Student: The target is the bacterial ribonuclease VapC.

Target sequence: MRYLLDANVLSEAVRPRPDSGVANWLVQHEAGAAISELTIGEFTKGAFFLPAGPKRKRILAWIADVEAVFDDRLLPLSREVLKTWGQLSGAHETQGRRWPVIDSLLAATALLHDLTIVTRNTADFPPEVRTFNPWKK

Starting binder sequence: MLSIKELVERNLYFIFSAKAAKKKGISKEEFVEEKGKHAIEIYKDEGLSDKEIEKIYKALNKIWDKYA

All structures here are modeled, so every effect on binding is a prediction rather than a measurement.

What does Leu2Val+Lys23Glu+Tyr43Ala do to the binder?

Tutor: Binder Leu2 grazes target Arg17, Lys23 hydrogen-bonds to the backbone of target Ala68, and Tyr43 rests against target Pro16 and bonds to its backbone. The mutant is a far poorer predicted binder, so the starting design remains the parent. The model cannot place it reliably on the target. Losing both backbone bonds may matter, but no single replacement can be blamed.

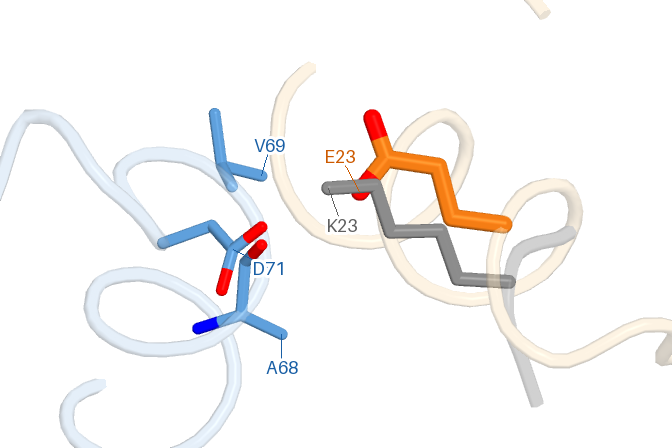
Lys23Glu near target Ala68, Val69 and Asp71, with the old side chain gray, the new one orange and target residues blue. These views use one predicted model apiece and draw its polar contacts as dashes; the text goes by what most predictions agree on, which may be fewer bonds.

Student: What about Ile15Lys?

Tutor: Ile15, in the binder's second helix, only brushes target Val27. The replacement is predicted to be neutral and is not kept. Lysine forms a salt bridge with target Glu30, which perhaps only repays the cost of drawing both charges away from water.

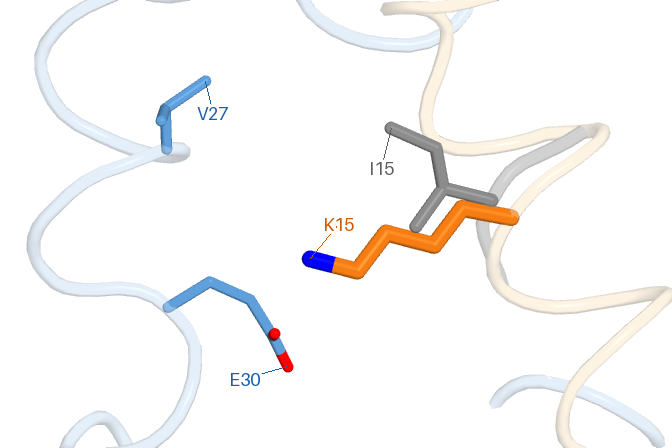
Ile15Lys beside target Val27 and Glu30.

Student: And Ile42Phe, in the third helix?

Tutor: Binder Ile42 lies against target Pro16. Predicted binding is about the same, and the parent stays. Phenylalanine meets the same proline, so its extra bulk apparently adds little.

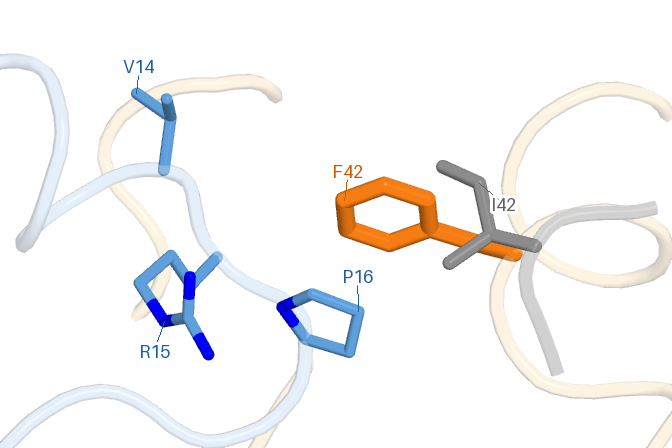
Ile42Phe with target Val14, Arg15 and Pro16.

Student: How does Leu12Val+Ser17Arg+Lys23Phe fare?

Tutor: All lie in the second helix. Leu12 contacts target Ala13 and Leu26, Ser17 hydrogen-bonds to target Asp65, and Lys23 to the backbone of target Ala68. This mutant is predicted to bind much more weakly and is dropped. Valine keeps leucine's partners and arginine forms a salt bridge with target Asp65, but phenylalanine cannot make lysine's bond, and binder Asn11 loses contact with target Val14. These losses may outweigh the new charge pair.

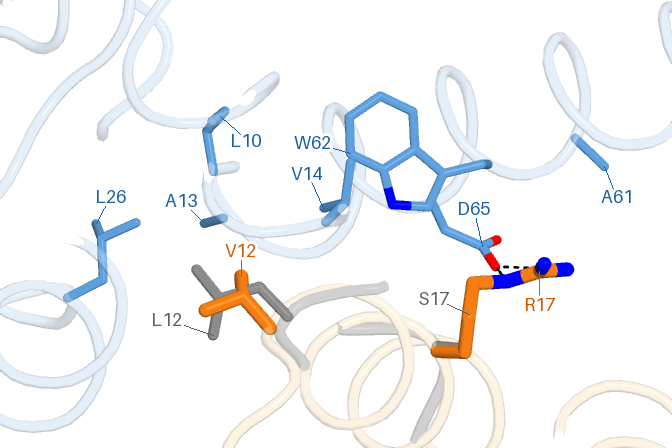
Leu12Val+Ser17Arg among target Ala13, Leu26, Trp62 and Asp65.

Student: What happens with Leu12Trp?

Tutor: This again replaces the leucine touching target Ala13 and Leu26. The predicted effect is positive, and the mutant becomes the parent. Tryptophan keeps those contacts, reaches target Val27 and Glu30, and hydrogen-bonds to the backbone of target Ala23. Its own backbone also bonds to that of target Ala13. The large ring probably fills this mostly nonpolar patch more fully.

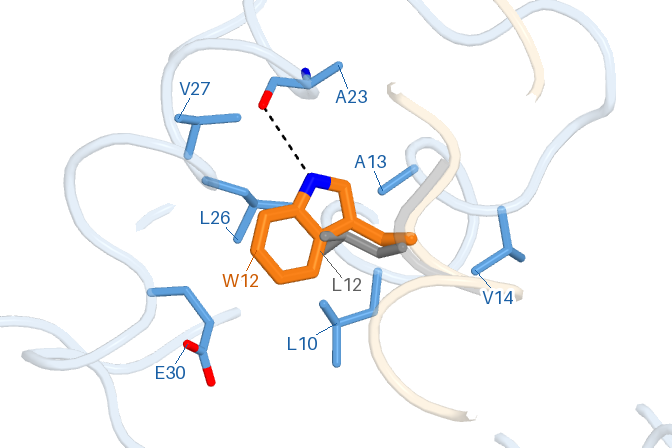
Leu12Trp amid target Ala13, Ala23, Leu26, Val27 and Glu30.

Student: On that parent, what does Met1Tyr+Glu41Asp+Glu46Lys do?

Tutor: Binder Met1 scarcely reaches target Arg17, while third-helix Glu41 and Glu46 form salt bridges with target Arg58 and Arg17, respectively. The combination is predicted to be strongly deleterious and is discarded. Both bridges vanish, tyrosine finds no lasting partner, and Lys46 puts a positive charge beside target Arg17. Binder Trp12 also loses its bond to target Ala13. Repulsion plausibly contributes, though it is not isolated here.

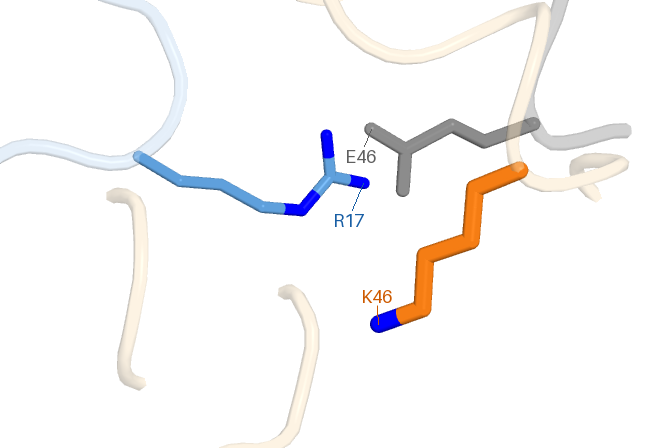
Glu46Lys next to target Arg17.

Student: What about Lys19Arg?

Tutor: Lys19, in the binder's second helix, pairs with target Glu30 and leans on target Val69. By the model, the mutant is much less likely to bind, so lysine stays. Arginine keeps the salt bridge but loses the valine contact and comes close to target Arg73. Binder Asn11 and Trp12 also lose hydrogen bonds to the target's backbone. The bulkier charged group may be hard to accommodate beside another arginine.

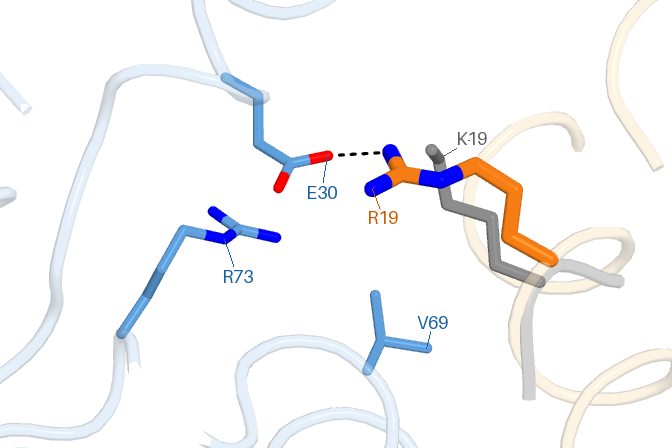
Lys19Arg with target Glu30, Val69 and Arg73.

Student: And Phe16Tyr+Lys23Val+Glu41Gln?

Tutor: Binder Phe16, in the second helix, nestles among target Leu10, Glu30, Trp62, Val66, Val69 and Phe70. Binder Lys23 bonds to target Ala68, and Glu41 pairs with target Arg58. The predicted effect is neutral, leaving the parent in place. Tyrosine gains a hydrogen bond to target Glu30, while binder Lys19 loses its bridge there, and neither valine nor glutamine holds a steady contact. Gains and losses may cancel.

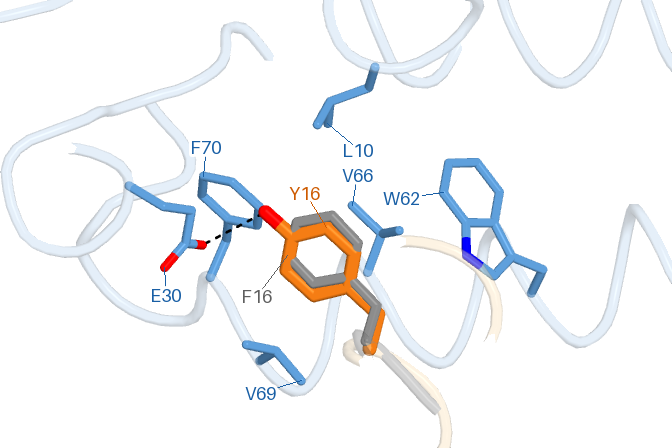
Phe16Tyr among target Leu10, Glu30, Trp62, Val66, Val69 and Phe70.

Student: What comes of Trp12Phe+Ser17Ala+Lys55Glu?

Tutor: Binder Trp12 covers target Ala13, Leu26, Val27 and Glu30, Ser17 bonds to target Asp65, and fourth-helix Lys55 has no persistent contact. This is a better predicted binder and becomes the parent. Phenylalanine covers the same patch, losing the bond to target Ala23 but gaining one from its backbone to target Trp62. Alanine only skims target Asp65, and Glu55 stays out of the interface. Binder Arg10 also bonds to target Asn24. Alanine may steady the helix, but the credit cannot be assigned.

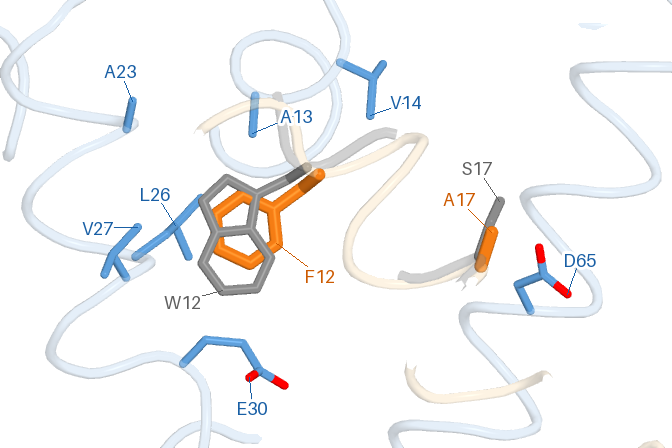
Trp12Phe+Ser17Ala with target Ala13, Ala23, Leu26, Val27, Glu30 and Asp65.

Student: How about Phe16Ile?

Tutor: Binder Phe16 occupies the largely hydrophobic pocket spanning target Leu10, Trp62 and Phe70. The mutant is predicted to bind more weakly and is set aside. Isoleucine touches target Trp62, Asp65, Val66 and Val69 but misses target Leu10, Glu30 and Phe70. A shorter, branched side chain probably cannot reach across the pocket.

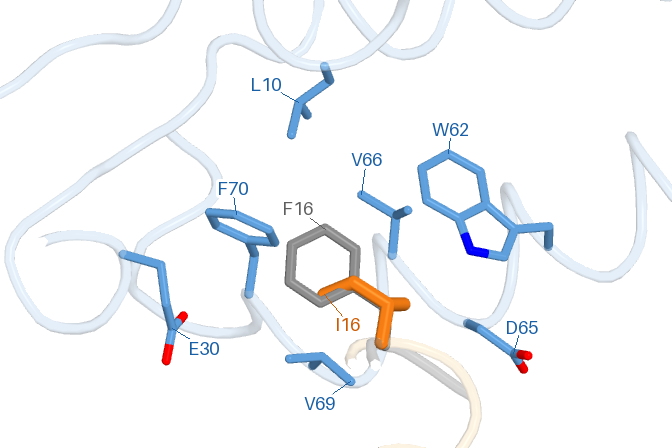
Phe16Ile surrounded by target Leu10, Trp62, Val66, Val69 and Phe70.

Student: What does Asn61Ser do?

Tutor: Asn61, in the binder's fourth helix, makes no stable contact with the target. Predicted binding is essentially unchanged, and the parent stays. Serine makes none either, which likely explains the indifference.

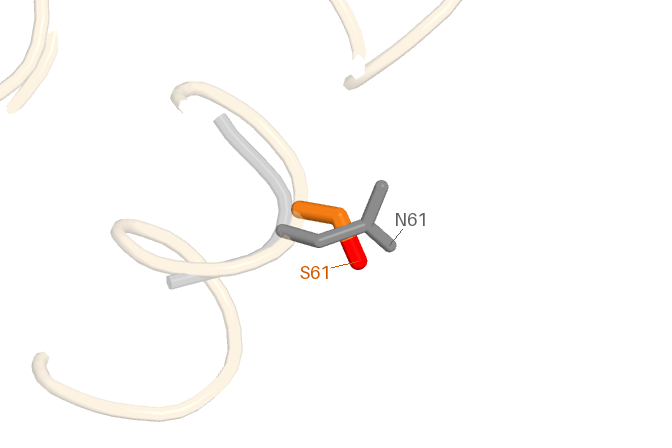
Asn61Ser, with no target residue near enough to draw.

Student: And Tyr13Phe?

Tutor: Tyr13, in the binder's second helix, sits against target Val14 and Trp62. The predicted effect is negative, so tyrosine is retained. Phenylalanine keeps both partners, although binder Phe12 loses its bond to target Trp62 and binder Lys23 no longer rests on target Ala68. The contacts at position 13 do not explain why the hydroxyl matters.

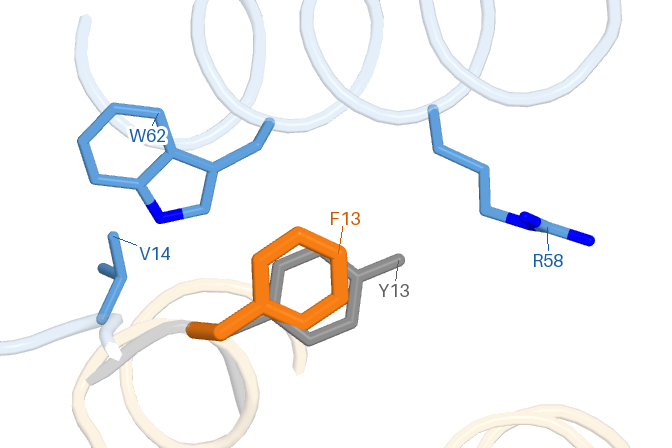
Tyr13Phe near target Val14, Arg58 and Trp62.

Student: What about Tyr13Ile?

Tutor: This replaces the same ring against target Val14 and Trp62. The mutant is a much poorer predicted binder and is not kept. The binder adopts a different pose, with isoleucine meeting target Trp62, Asp65 and Val66. The aromatic ring may help set the binder's orientation.

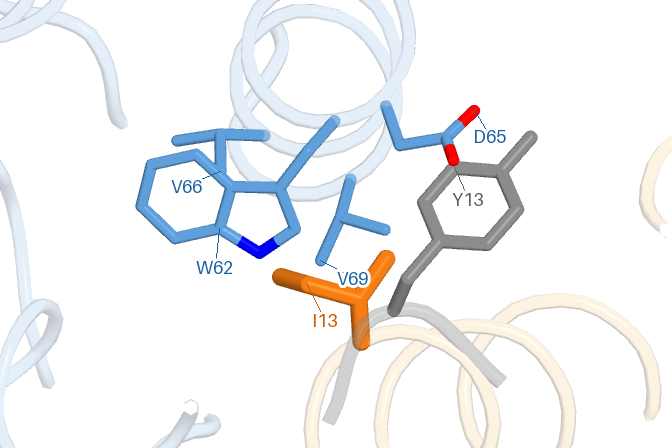
Tyr13Ile with target Trp62, Asp65, Val66 and Val69, the old binder overlaid on the new pose.

Student: How does Glu46Tyr fare?

Tutor: Binder Glu46 forms a salt bridge with target Arg17. The replacement is predicted to be neutral, and glutamate stays. Tyrosine lies against target Pro16 and Arg17, so ring contacts may compensate for the missing charge pair.

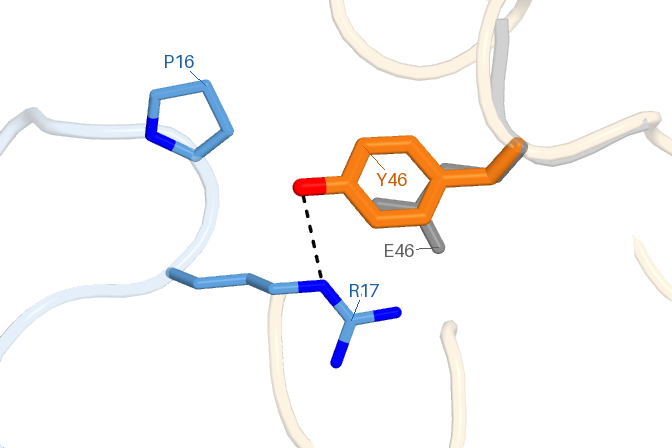
Glu46Tyr beside target Pro16 and Arg17.

Student: And Leu7Val, in the first helix?

Tutor: Binder Leu7 rests against target Arg17. By the model, the mutant is about as likely to bind as the parent, which stays. Valine keeps that contact, and the backbone of binder Leu2 gains a bond to the same arginine. A smaller nonpolar side chain seems sufficient.

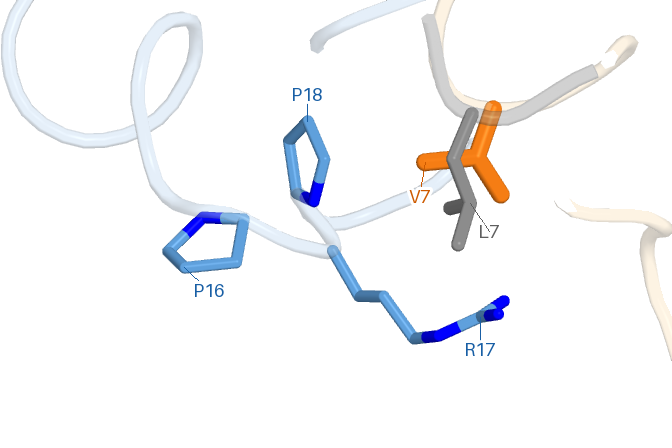
Leu7Val near target Pro16, Arg17 and Pro18.

Student: What does Phe16Tyr do on its own?

Tutor: Binder Phe16 fills the hydrophobic pocket bordered by target Glu30. The predicted effect is neutral, so phenylalanine remains. Tyrosine keeps all the pocket contacts and hydrogen-bonds to that glutamate, while binder Phe12 loses its bond to target Trp62. Given the isoleucine result, the ring appears to be what counts.

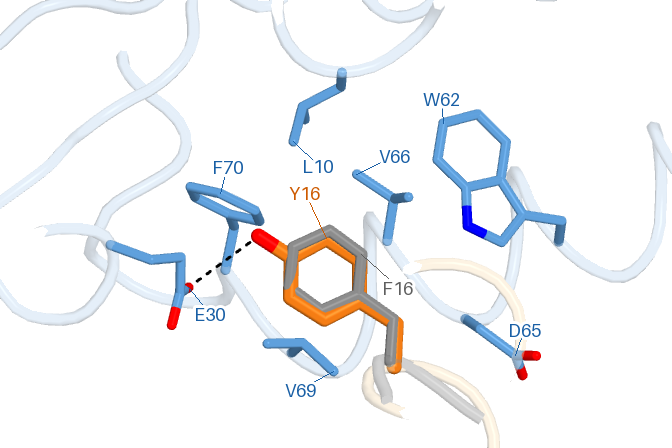
Phe16Tyr with target Leu10, Glu30, Trp62, Val69 and Phe70.

Student: What happens with Tyr43Glu?

Tutor: Tyr43, in the binder's third helix, lies on target Pro16 and hydrogen-bonds to its backbone. The replacement is predicted to be deleterious and is dropped. Glutamate gives up both interactions and pairs with target Arg17, while binder Glu46 loses its own bridge there. It seems merely to take over an existing charge pair at the cost of the proline contacts.

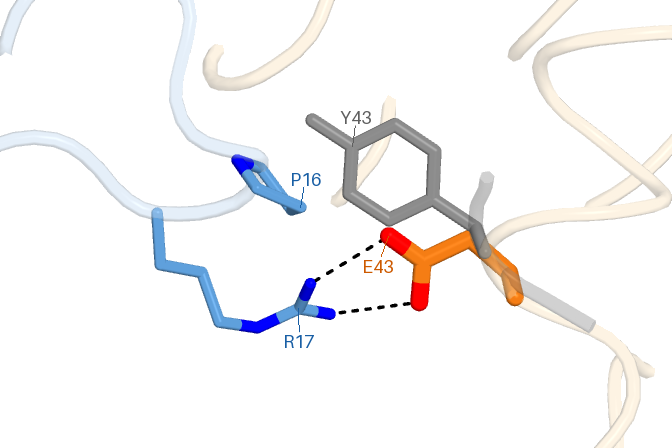
Tyr43Glu beside target Pro16 and Arg17.

Student: Which design is best overall?

Tutor: The current parent, which differs from the start by Leu12Phe+Ser17Ala+Lys55Glu. It is a far better predicted binder than the starting design, and its interface is modeled with confidence.

Final binder sequence: MLSIKELVERNFYFIFAAKAAKKKGISKEEFVEEKGKHAIEIYKDEGLSDKEIEEIYKALNKIWDKYA

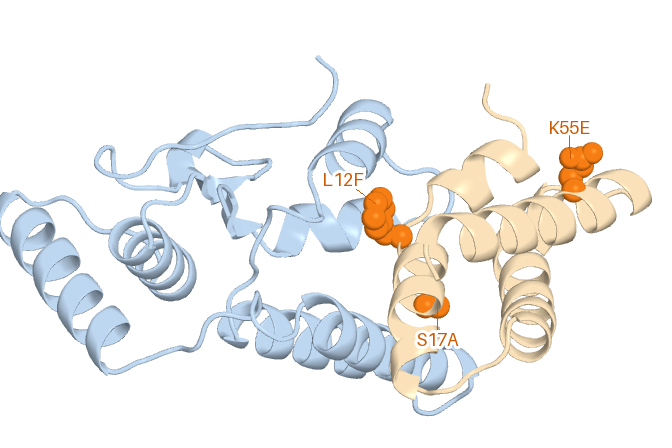
The final complex, with the target pale blue, the binder pale orange and side chains that differ from the start as orange spheres.

Student: So what does this target want from a binder?

Tutor: The predictions favor aromatic side chains along the binder's second helix. Position 12 suits tryptophan or, in the best design, phenylalanine against target Ala13, Leu26 and Val27. Position 13 prefers tyrosine against target Val14 and Trp62, and position 16 takes phenylalanine or tyrosine in the pocket around target Leu10 and Phe70.

Around that core, they favor binder Lys19 paired with target Glu30, binder Tyr43 on target Pro16, and glutamate or tyrosine at position 46 beside target Arg17. The best design also has alanine at 17 and keeps Lys23, which reaches target Ala68 and Asp71, though neither position is varied alone.

The predictions argue against isoleucine at 13 or 16, phenylalanine at 13, arginine at 19, glutamate at 43 and, less certainly, a positive charge at 46. No mutant that adds a salt bridge through its replacement improves predicted binding, so preserve the aromatic contacts first.